Side-chain swaps in a minibinder against a Neisseria hemerythrin domain

The starting design was a 92-residue helical minibinder, modelled against a helical face of a hemerythrin domain-containing protein from Neisseria. Its third helix supplied most of the interface, flanked by the second and fourth. All structures and binding effects here were computed, so they are estimates with no measurements behind them.

Target sequence: MDIFKALIENHEVQRKLCGELSAAKQWETKKKKYEALRLELMAHAVAEERHLYLPLMQYDDGMEIARHAIAEHHEMDELIATLSDGRTGENRWLETAEELIETVEHHLKEEEDEIFADARKVLDKAQIDRLGPLYQTEYEEFKAAESQ

Starting binder: MSREELKEKVKEKAEKILEEALEKGVEELDLEEVEEELEELHKEVSKKDLEDLYVLVRVLMSVLHFIVKGEGEEVVREALEIAKNYFEKIFK

The predicted pose of the binder on its target:
Amino acid sequence: MDIFKALIENHEVQRKLCGELSAAKQWETKKKKYEALRLELMAHAVAEERHLYLPLMQYDDGMEIARHAIAEHHEMDELIATLSDGRTGENRWLETAEELIETVEHHLKEEEDEIFADARKVLDKAQIDRLGPLYQTEYEEFKAAESQ
Amino acid sequence: MSREELKEKVKEKAEKILEEALEKGVEELDLEEVEEELEELHKEVSKKDLEDLYVLVRVLMSVLHFIVKGEGEEVVREALEIAKNYFEKIFK
Repeated sequence: MDIFKALIENHEVQRKLCGELSAAKQWETKKKKYEALRLELMAHAVAEERHLYLPLMQYDDGMEIARHAIAEHHEMDELIATLSDGRTGENRWLETAEELIETVEHHLKEEEDEIFADARKVLDKAQIDRLGPLYQTEYEEFKAAESQ
Repeated sequence: MSREELKEKVKEKAEKILEEALEKGVEELDLEEVEEELEELHKEVSKKDLEDLYVLVRVLMSVLHFIVKGEGEEVVREALEIAKNYFEKIFK
């Protein structure tokens, strides 16, 4: 499976969890859905950086693509830090969760519409096919480690 | 801490990690200390709009992960060269 197909399939998991977080009405349910989303975001981001963006950085025309995409993960990290801070009040938390959902959905769309298309021009087919399983293994290992 | 102070701190820490790993070998790194330093830097660069520094810290964290996981020598060396080339690009 090529890495872009693997990444896009995982984007659907993130979209589903964003929808569930947005739809949840009970405070305790929202917090539970957030924790599920946080795990998926972190696992996806580190596996994507390690097996797509780091390989892209080997090439002059892949460097800016990777830098930009990794920098967008920074936006999510800021929101996650606020949501994970036990001192964040409920109203601030709810506003930040909405902002995280919007940020995630925007980032996923930009990757699918622009970033991945540009990355395909840099990597060859053999790399794209090899990186998919590497991404998937890293993603699953990250999730397994965080569950302990 | 100011943006300039954080930039110098990241430069100093990153340069030390890269020089030690590339010149002396990854086995000479204090992995717990490097992990703590990178986590601290990650928190600090995440609070500021310093995209190049954030990206460098994320790249170094990925390199550390490959080392800790015990990835093969070639995989680790390639990741280190990527990190070094990026370091040089942003700190010319």

In the middle, binder Val55, Val59, Phe66, Ile82 and Tyr86 covered a largely nonpolar stretch including target Leu54, Met57, Met63 and Ile70. Salt bridges joined binder Arg58 to target Glu49, binder Glu51 and Asp52 to target Arg67, and binder Lys69 to target Glu138 and Glu141. Each variant made two swaps in the working design, meaning the best one so far.

My read on the first variant, Arg58His + Ile82Leu, was a large predicted loss in affinity. Binder Arg58's salt bridge to target Glu49 became a hydrogen bond from the shorter, mostly neutral histidine. Leu82 met the same target residues as isoleucine had, Leu54, Met57 and Gln58, so the lost charge pair seemed the likelier cause.

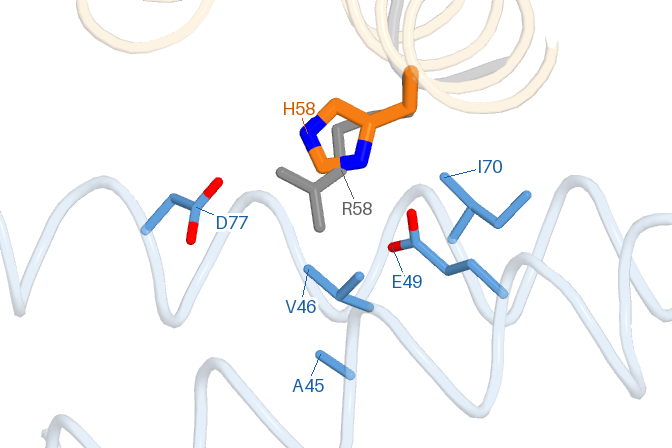
Arg58His near target Glu49, Ile70 and Asp77, with the old side chain gray, the new one orange and target residues blue. In every panel, a dashed line is a polar contact in that particular model; some don't hold up in repeat predictions, and the text doesn't count them.

Asp49Glu + Lys89His left the binder a weaker one in the model. Binder Glu49, in a loop, only grazed target His74, while His89 lay against target Met63 as the lysine had. These contacts did not explain the drop.

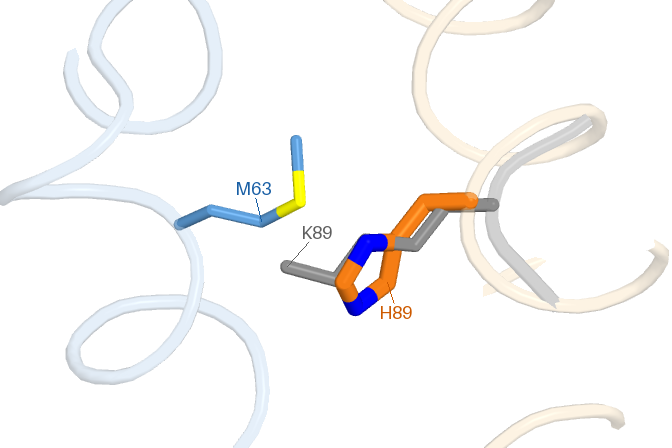
Lys89His beside target Met63.

Lys48Tyr + Lys69Arg was predicted to roughly preserve affinity. Binder position 48 brushed target His74 and Glu78 with either side chain. Arg69 kept the salt bridge to target Glu138 but lost the one to Glu141, suggesting that a positive residue here need not engage both. The starting design stayed in place.

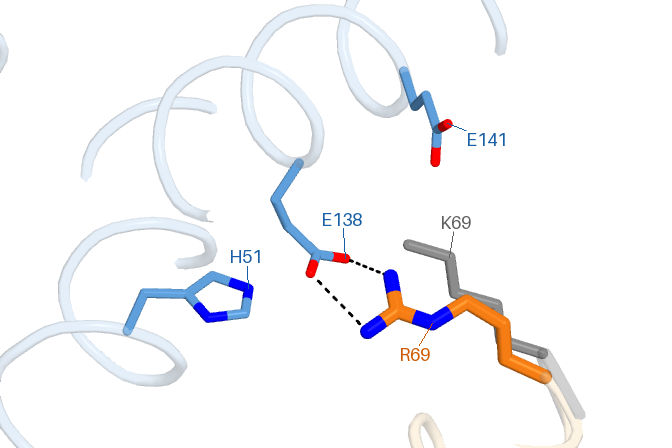
Lys69Arg with target His51, Glu138 and Glu141.

With Lys48Glu + Val55Ala, the modelled hold on the target became tighter. Binder Val55 had touched target Arg67, Ile70 and Ala71, whereas alanine met only Ile70. Binder Glu51 and Asp52 now rested against target Arg67, although Glu51 lost its salt bridge. A smaller side chain may have let the helix settle more comfortably, but Glu48, only skimming target His74, could also have contributed. Both swaps entered the working design.

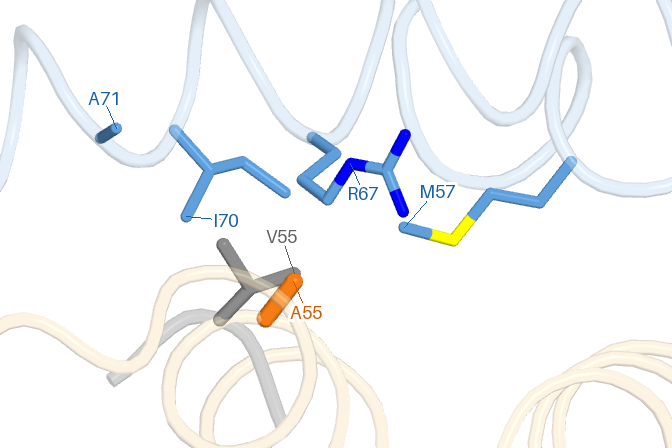
Val55Ala among target Met57, Arg67, Ile70 and Ala71.

The computed outcome of Ser46Asn + Arg58Lys was a large loss of binding. Binder Asn46 kept the backbone hydrogen bond to target His74 and added further contact with it. Lys58 still paired with target Glu49 and lay against Ile70. Near target Arg67, binder Asp52 lost its packing while Glu51 regained its salt bridge. Little here accounted for so large a drop, though arginine's reach and broad, flat charged end may matter beyond charge alone.

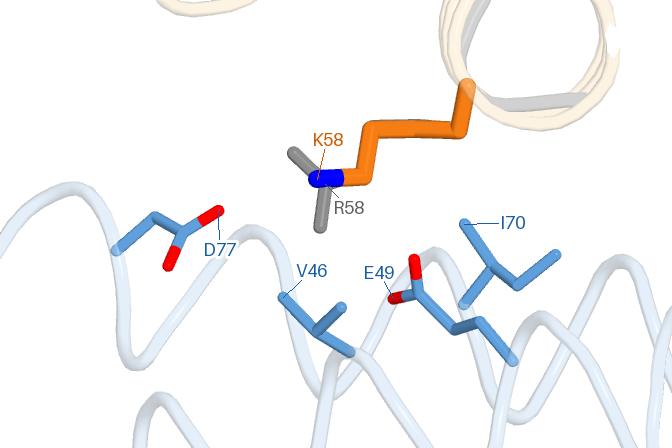
Arg58Lys with target Val46, Glu49, Ile70 and Asp77.

I read Ala55Ile + Ile82Glu as a probable loss in affinity. Binder Ile55 reached target Arg67, but binder Glu51 and Asp52 stopped nestling against that arginine, and Ser46 lost its bond to target His74. Binder Glu82 hydrogen-bonded to target Gln58, yet put a charge beside target Leu54 and Met57. Crowding at 55 and the cost of stripping water from a carboxylate were both plausible causes.

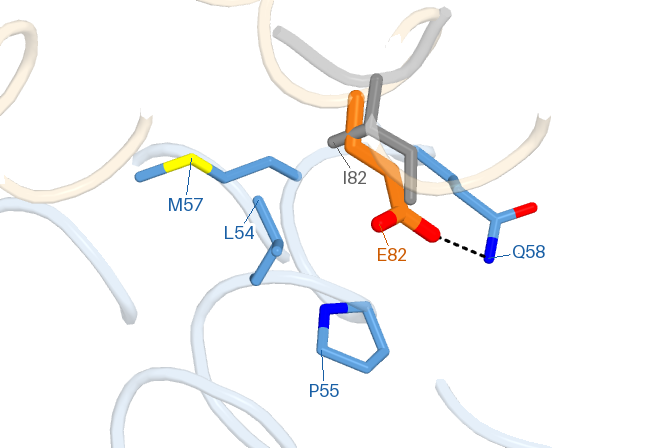
Ile82Glu against target Leu54, Pro55, Met57 and Gln58.

Arg58Glu + Glu78Tyr made for a much weaker predicted binder, which also sat in a different pose. Binder Glu58 paired with target Arg67 in place of Glu49, and Tyr78 lay on target Leu54 and hydrogen-bonded to Gln58. Reversing the charge opposite target Glu49 would be expected to cause repulsion, which may have driven the move.

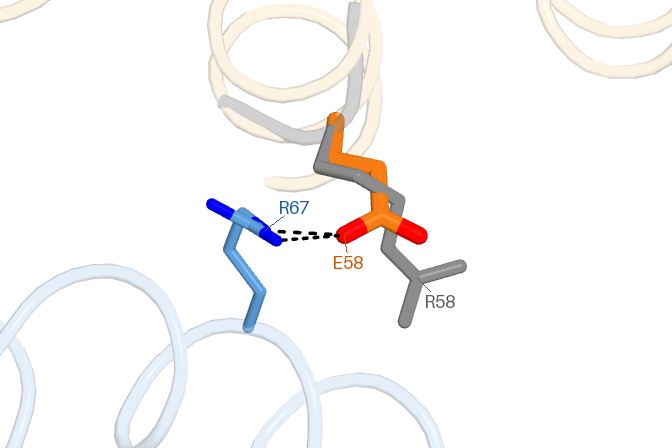
Arg58Glu with target Arg67, the old binder laid onto the new pose.

Ala55Gly + Ala79Leu was predicted to reduce affinity sharply. Binder Gly55 scarcely reached target Ile70, and binder Glu51 and Asp52 again lost their packing against target Arg67. New contacts from binder Leu79 to target Leu54 and binder Tyr86 to target Arg67 did not compensate. Glycine lacks alanine's methyl group and tends to destabilize helices, so it may have been too small, although the added leucine could share the blame.

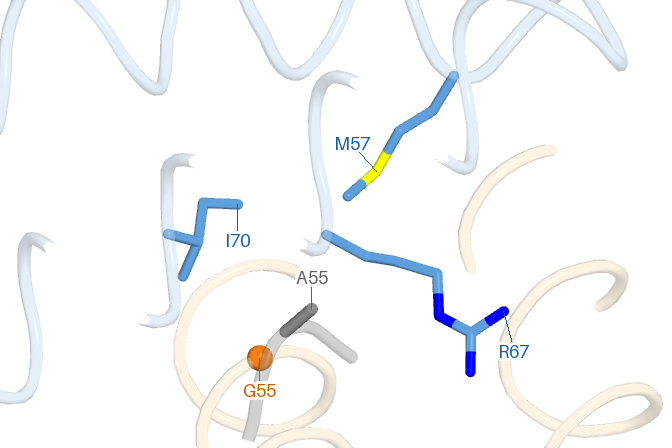
Ala55Gly near target Met57, Arg67 and Ile70.

Under Glu51Ile + Tyr54Lys, the computed hold was far looser. Binder Ile51 touched target Arg67 and Ala71 as before. Binder Tyr54 had covered target Ile70 and His74 and hydrogen-bonded to Asp77, but lysine turned toward target Glu75 and Glu78 to form salt bridges. Binder Ser46 lost its bond to target His74, binder His65 let go of target Arg50, and binder Asp49 came near the like-charged target Glu75. New charge pairs apparently could not replace the ring's seat on the target.

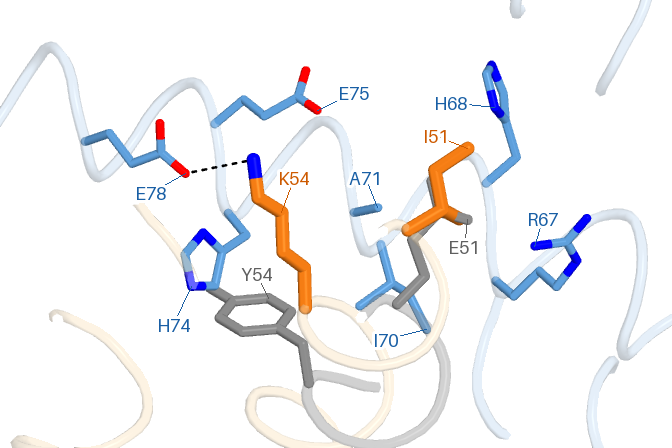
Tyr54Lys and Glu51Ile along target Arg67, Ile70, Ala71, His74, Glu75 and Glu78.

The modelled result of Ser46Thr + Asp52Tyr was a loss of binding. Binder Thr46 no longer made the backbone hydrogen bond to target His74. Binder Tyr52 gave up aspartate's salt bridge and hardly met target Arg67, which paired with binder Glu51 instead. Either lost polar link could have been responsible.

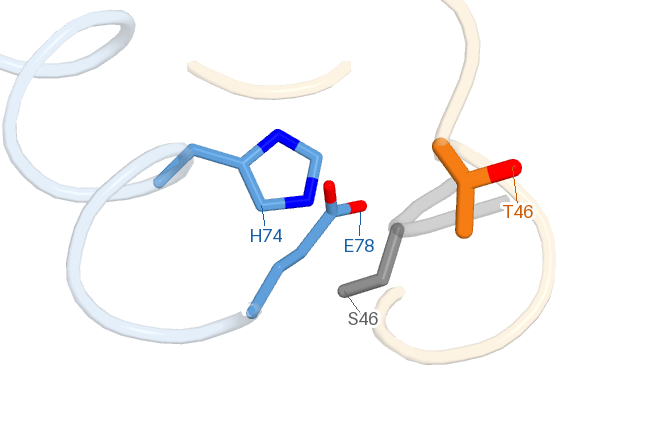
Ser46Thr near target His74 and Glu78.

My read on Lys43Arg + Val59Ala was a probable gain in affinity. Binder position 43 had no consistent target contact before or after. Binder Val59 had touched target Leu54 and Met57, while alanine kept only Met57, and binder Phe66 also came off target Leu54. As at 55, trimming a valine may have eased the fit of the third helix, though the contacts showed no direct gain. Both swaps were carried forward.

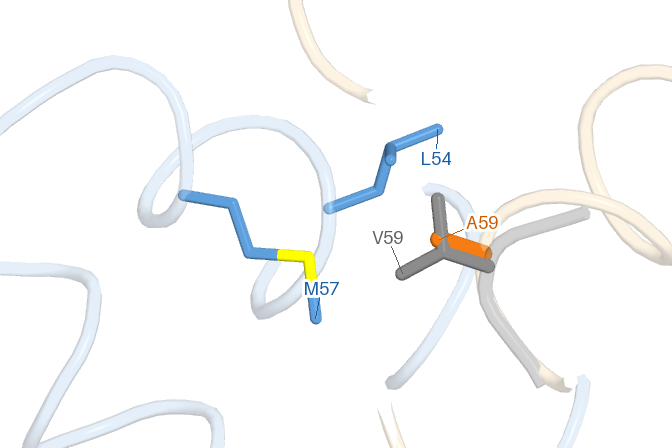
Val59Ala beside target Leu54 and Met57.

Ser62Arg + Asn85Asp left a much weaker binder by prediction. Where binder Ser62 had made only glancing contact, arginine pressed against target Arg50, Leu54 and Pro55 and hydrogen-bonded to the Arg50 backbone. Meanwhile binder Ala55, Ala59 and Phe66 lost contact with target Ile70, Met57 and Arg50, respectively, as if the bulky side chain had propped the helix away. Binder Asp85 lost asparagine's faint contacts around target Met63.

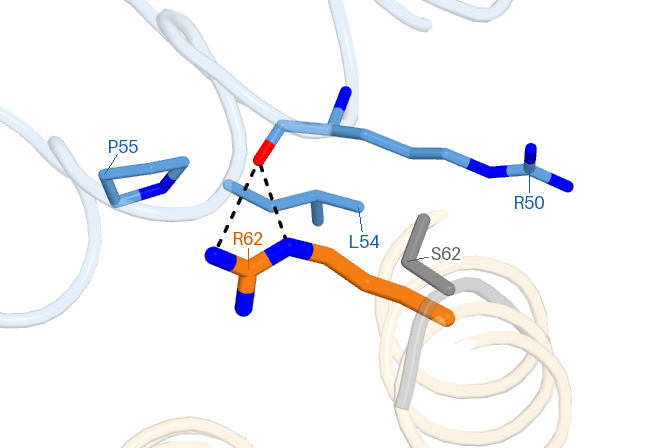
Ser62Arg against target Arg50, Leu54 and Pro55.

Ser46Glu + Phe66Val was expected to reduce affinity. Binder Glu46 retained the backbone bond to target His74. Binder Phe66 had spanned target Arg50 and His51, but valine reached only Arg50, and binder His65 lost its grip on that arginine. Binder Arg58 gained a salt bridge to target Asp77, while binder Glu71 came close to the like-charged target Glu138. Aromatic rings pair well with arginine and histidine, so losing the ring was a plausible cost.

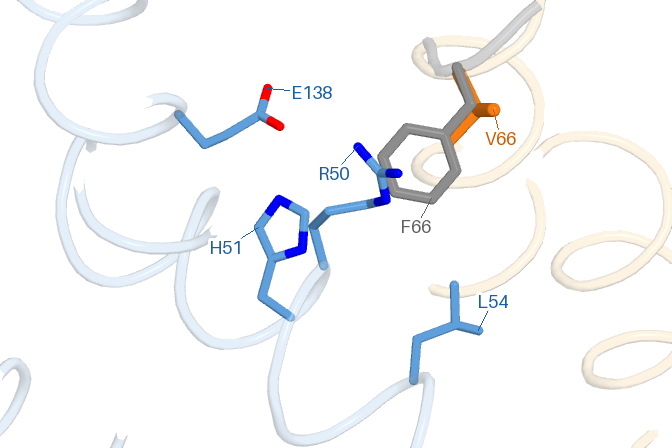
Phe66Val with target Arg50, His51, Leu54 and Glu138.

With Ser46Pro + Phe66Leu, the predicted hold loosened greatly. Binder Pro46 lost the backbone bond to target His74, which binder Lys47 now touched, and Leu66 had no lasting target contact. Proline restricts the backbone and leucine lacks a flat face, so both ends of the interface may have suffered.

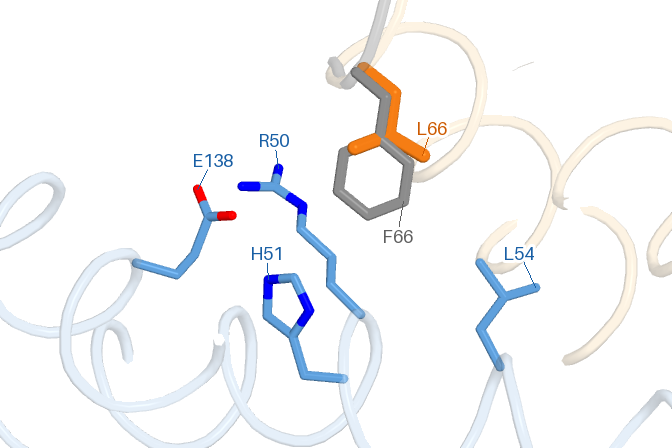
Phe66Leu near target Arg50, His51, Leu54 and Glu138.

Glu78Tyr + Tyr86Met came out as a computed loss of binding. Binder Tyr78 gained a hydrogen bond to target Gln58, and Met86 still met target Met57 and Met63. However, binder Ala59 slipped off target Met57 and binder Lys89 off target Met63. The rigid ring at 86 may have organized this patch better than a flexible methionine, though Tyr78 had now appeared in two unfavorable variants.

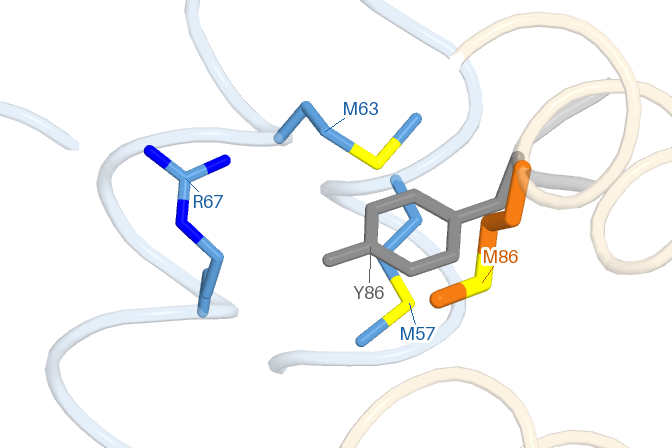
Tyr86Met among target Met57, Met63 and Arg67.

I read Ser62Ala + Lys89Asn as probably making no real difference to affinity. Binder Ala62 stayed small and skimmed target Arg50 and Leu54 as serine had. Binder Asn89 kept contact with target Met63 but dropped the salt bridge to target Asp60 that Lys89 made in the working design, so that bridge seemed dispensable. Neither swap was kept.

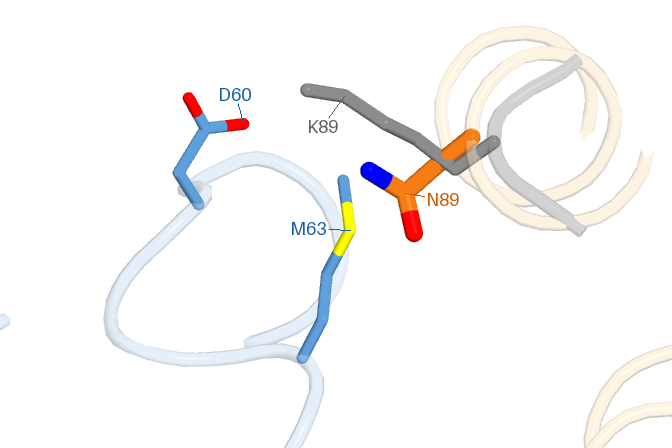
Lys89Asn beside target Asp60 and Met63.

Arg43Lys + Asn85His left an about equally good binder in the model. Binder position 43 remained without steady target contact, and His85 settled against target Gln58 and Met63 with no evident benefit. Since restoring Lys43 seemed to cost little, Val59Ala was the likelier source of the earlier gain, although it was never tried alone. The working design was unchanged.

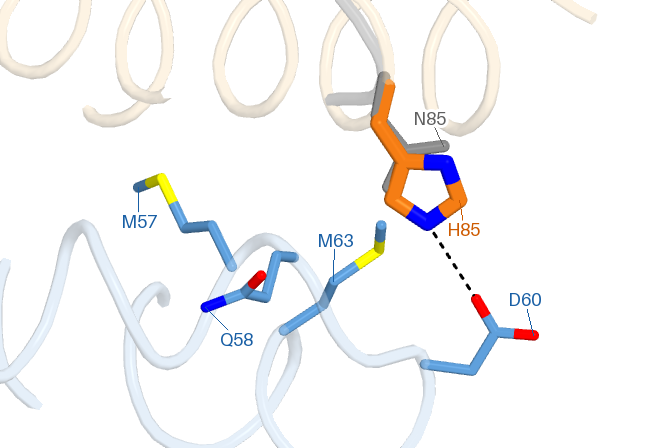
Asn85His with target Met57, Gln58, Asp60 and Met63.

The best design overall carried Lys43Arg + Lys48Glu + Val55Ala + Val59Ala. It was predicted to bind better than the start, with a confidently modelled interface.

Final binder: MSREELKEKVKEKAEKILEEALEKGVEELDLEEVEEELEELHREVSKEDLEDLYALVRALMSVLHFIVKGEGEEVVREALEIAKNYFEKIFK

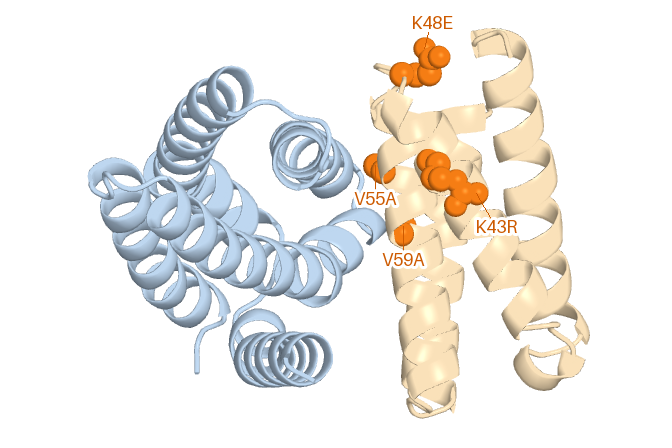
The whole final complex, with the target pale blue, the binder pale orange and side chains that differ from the start as orange spheres.

Bearing in mind that swaps always came in pairs, the predictions favored small side chains along the middle of the binder's third helix: alanine at 55 against target Ile70, alanine at 59 against target Met57, and serine or alanine at 62. Around these they favored binder Arg58 opposite target Glu49, Asp52 opposite target Arg67, and Ser46 bonding through the backbone to target His74. The preferred designs also kept rings on the binder, with Tyr54 over target Ile70 and His74, His65 and Phe66 at target Arg50, and Tyr86 on target Met57 and Met63. Binder Ile82 suited the nonpolar patch at target Leu54, and lysine or arginine at binder 69 suited target Glu138.

The predictions argued against replacing binder Arg58, even with lysine, and against changing Ser46, removing the rings at 54, 66 or 86, adding bulk at 55 or 62, using glycine at 55 or placing a charge at 82. Extra contacts often accompanied worse outcomes, so the models favored a snug overall fit over simply touching more of the target.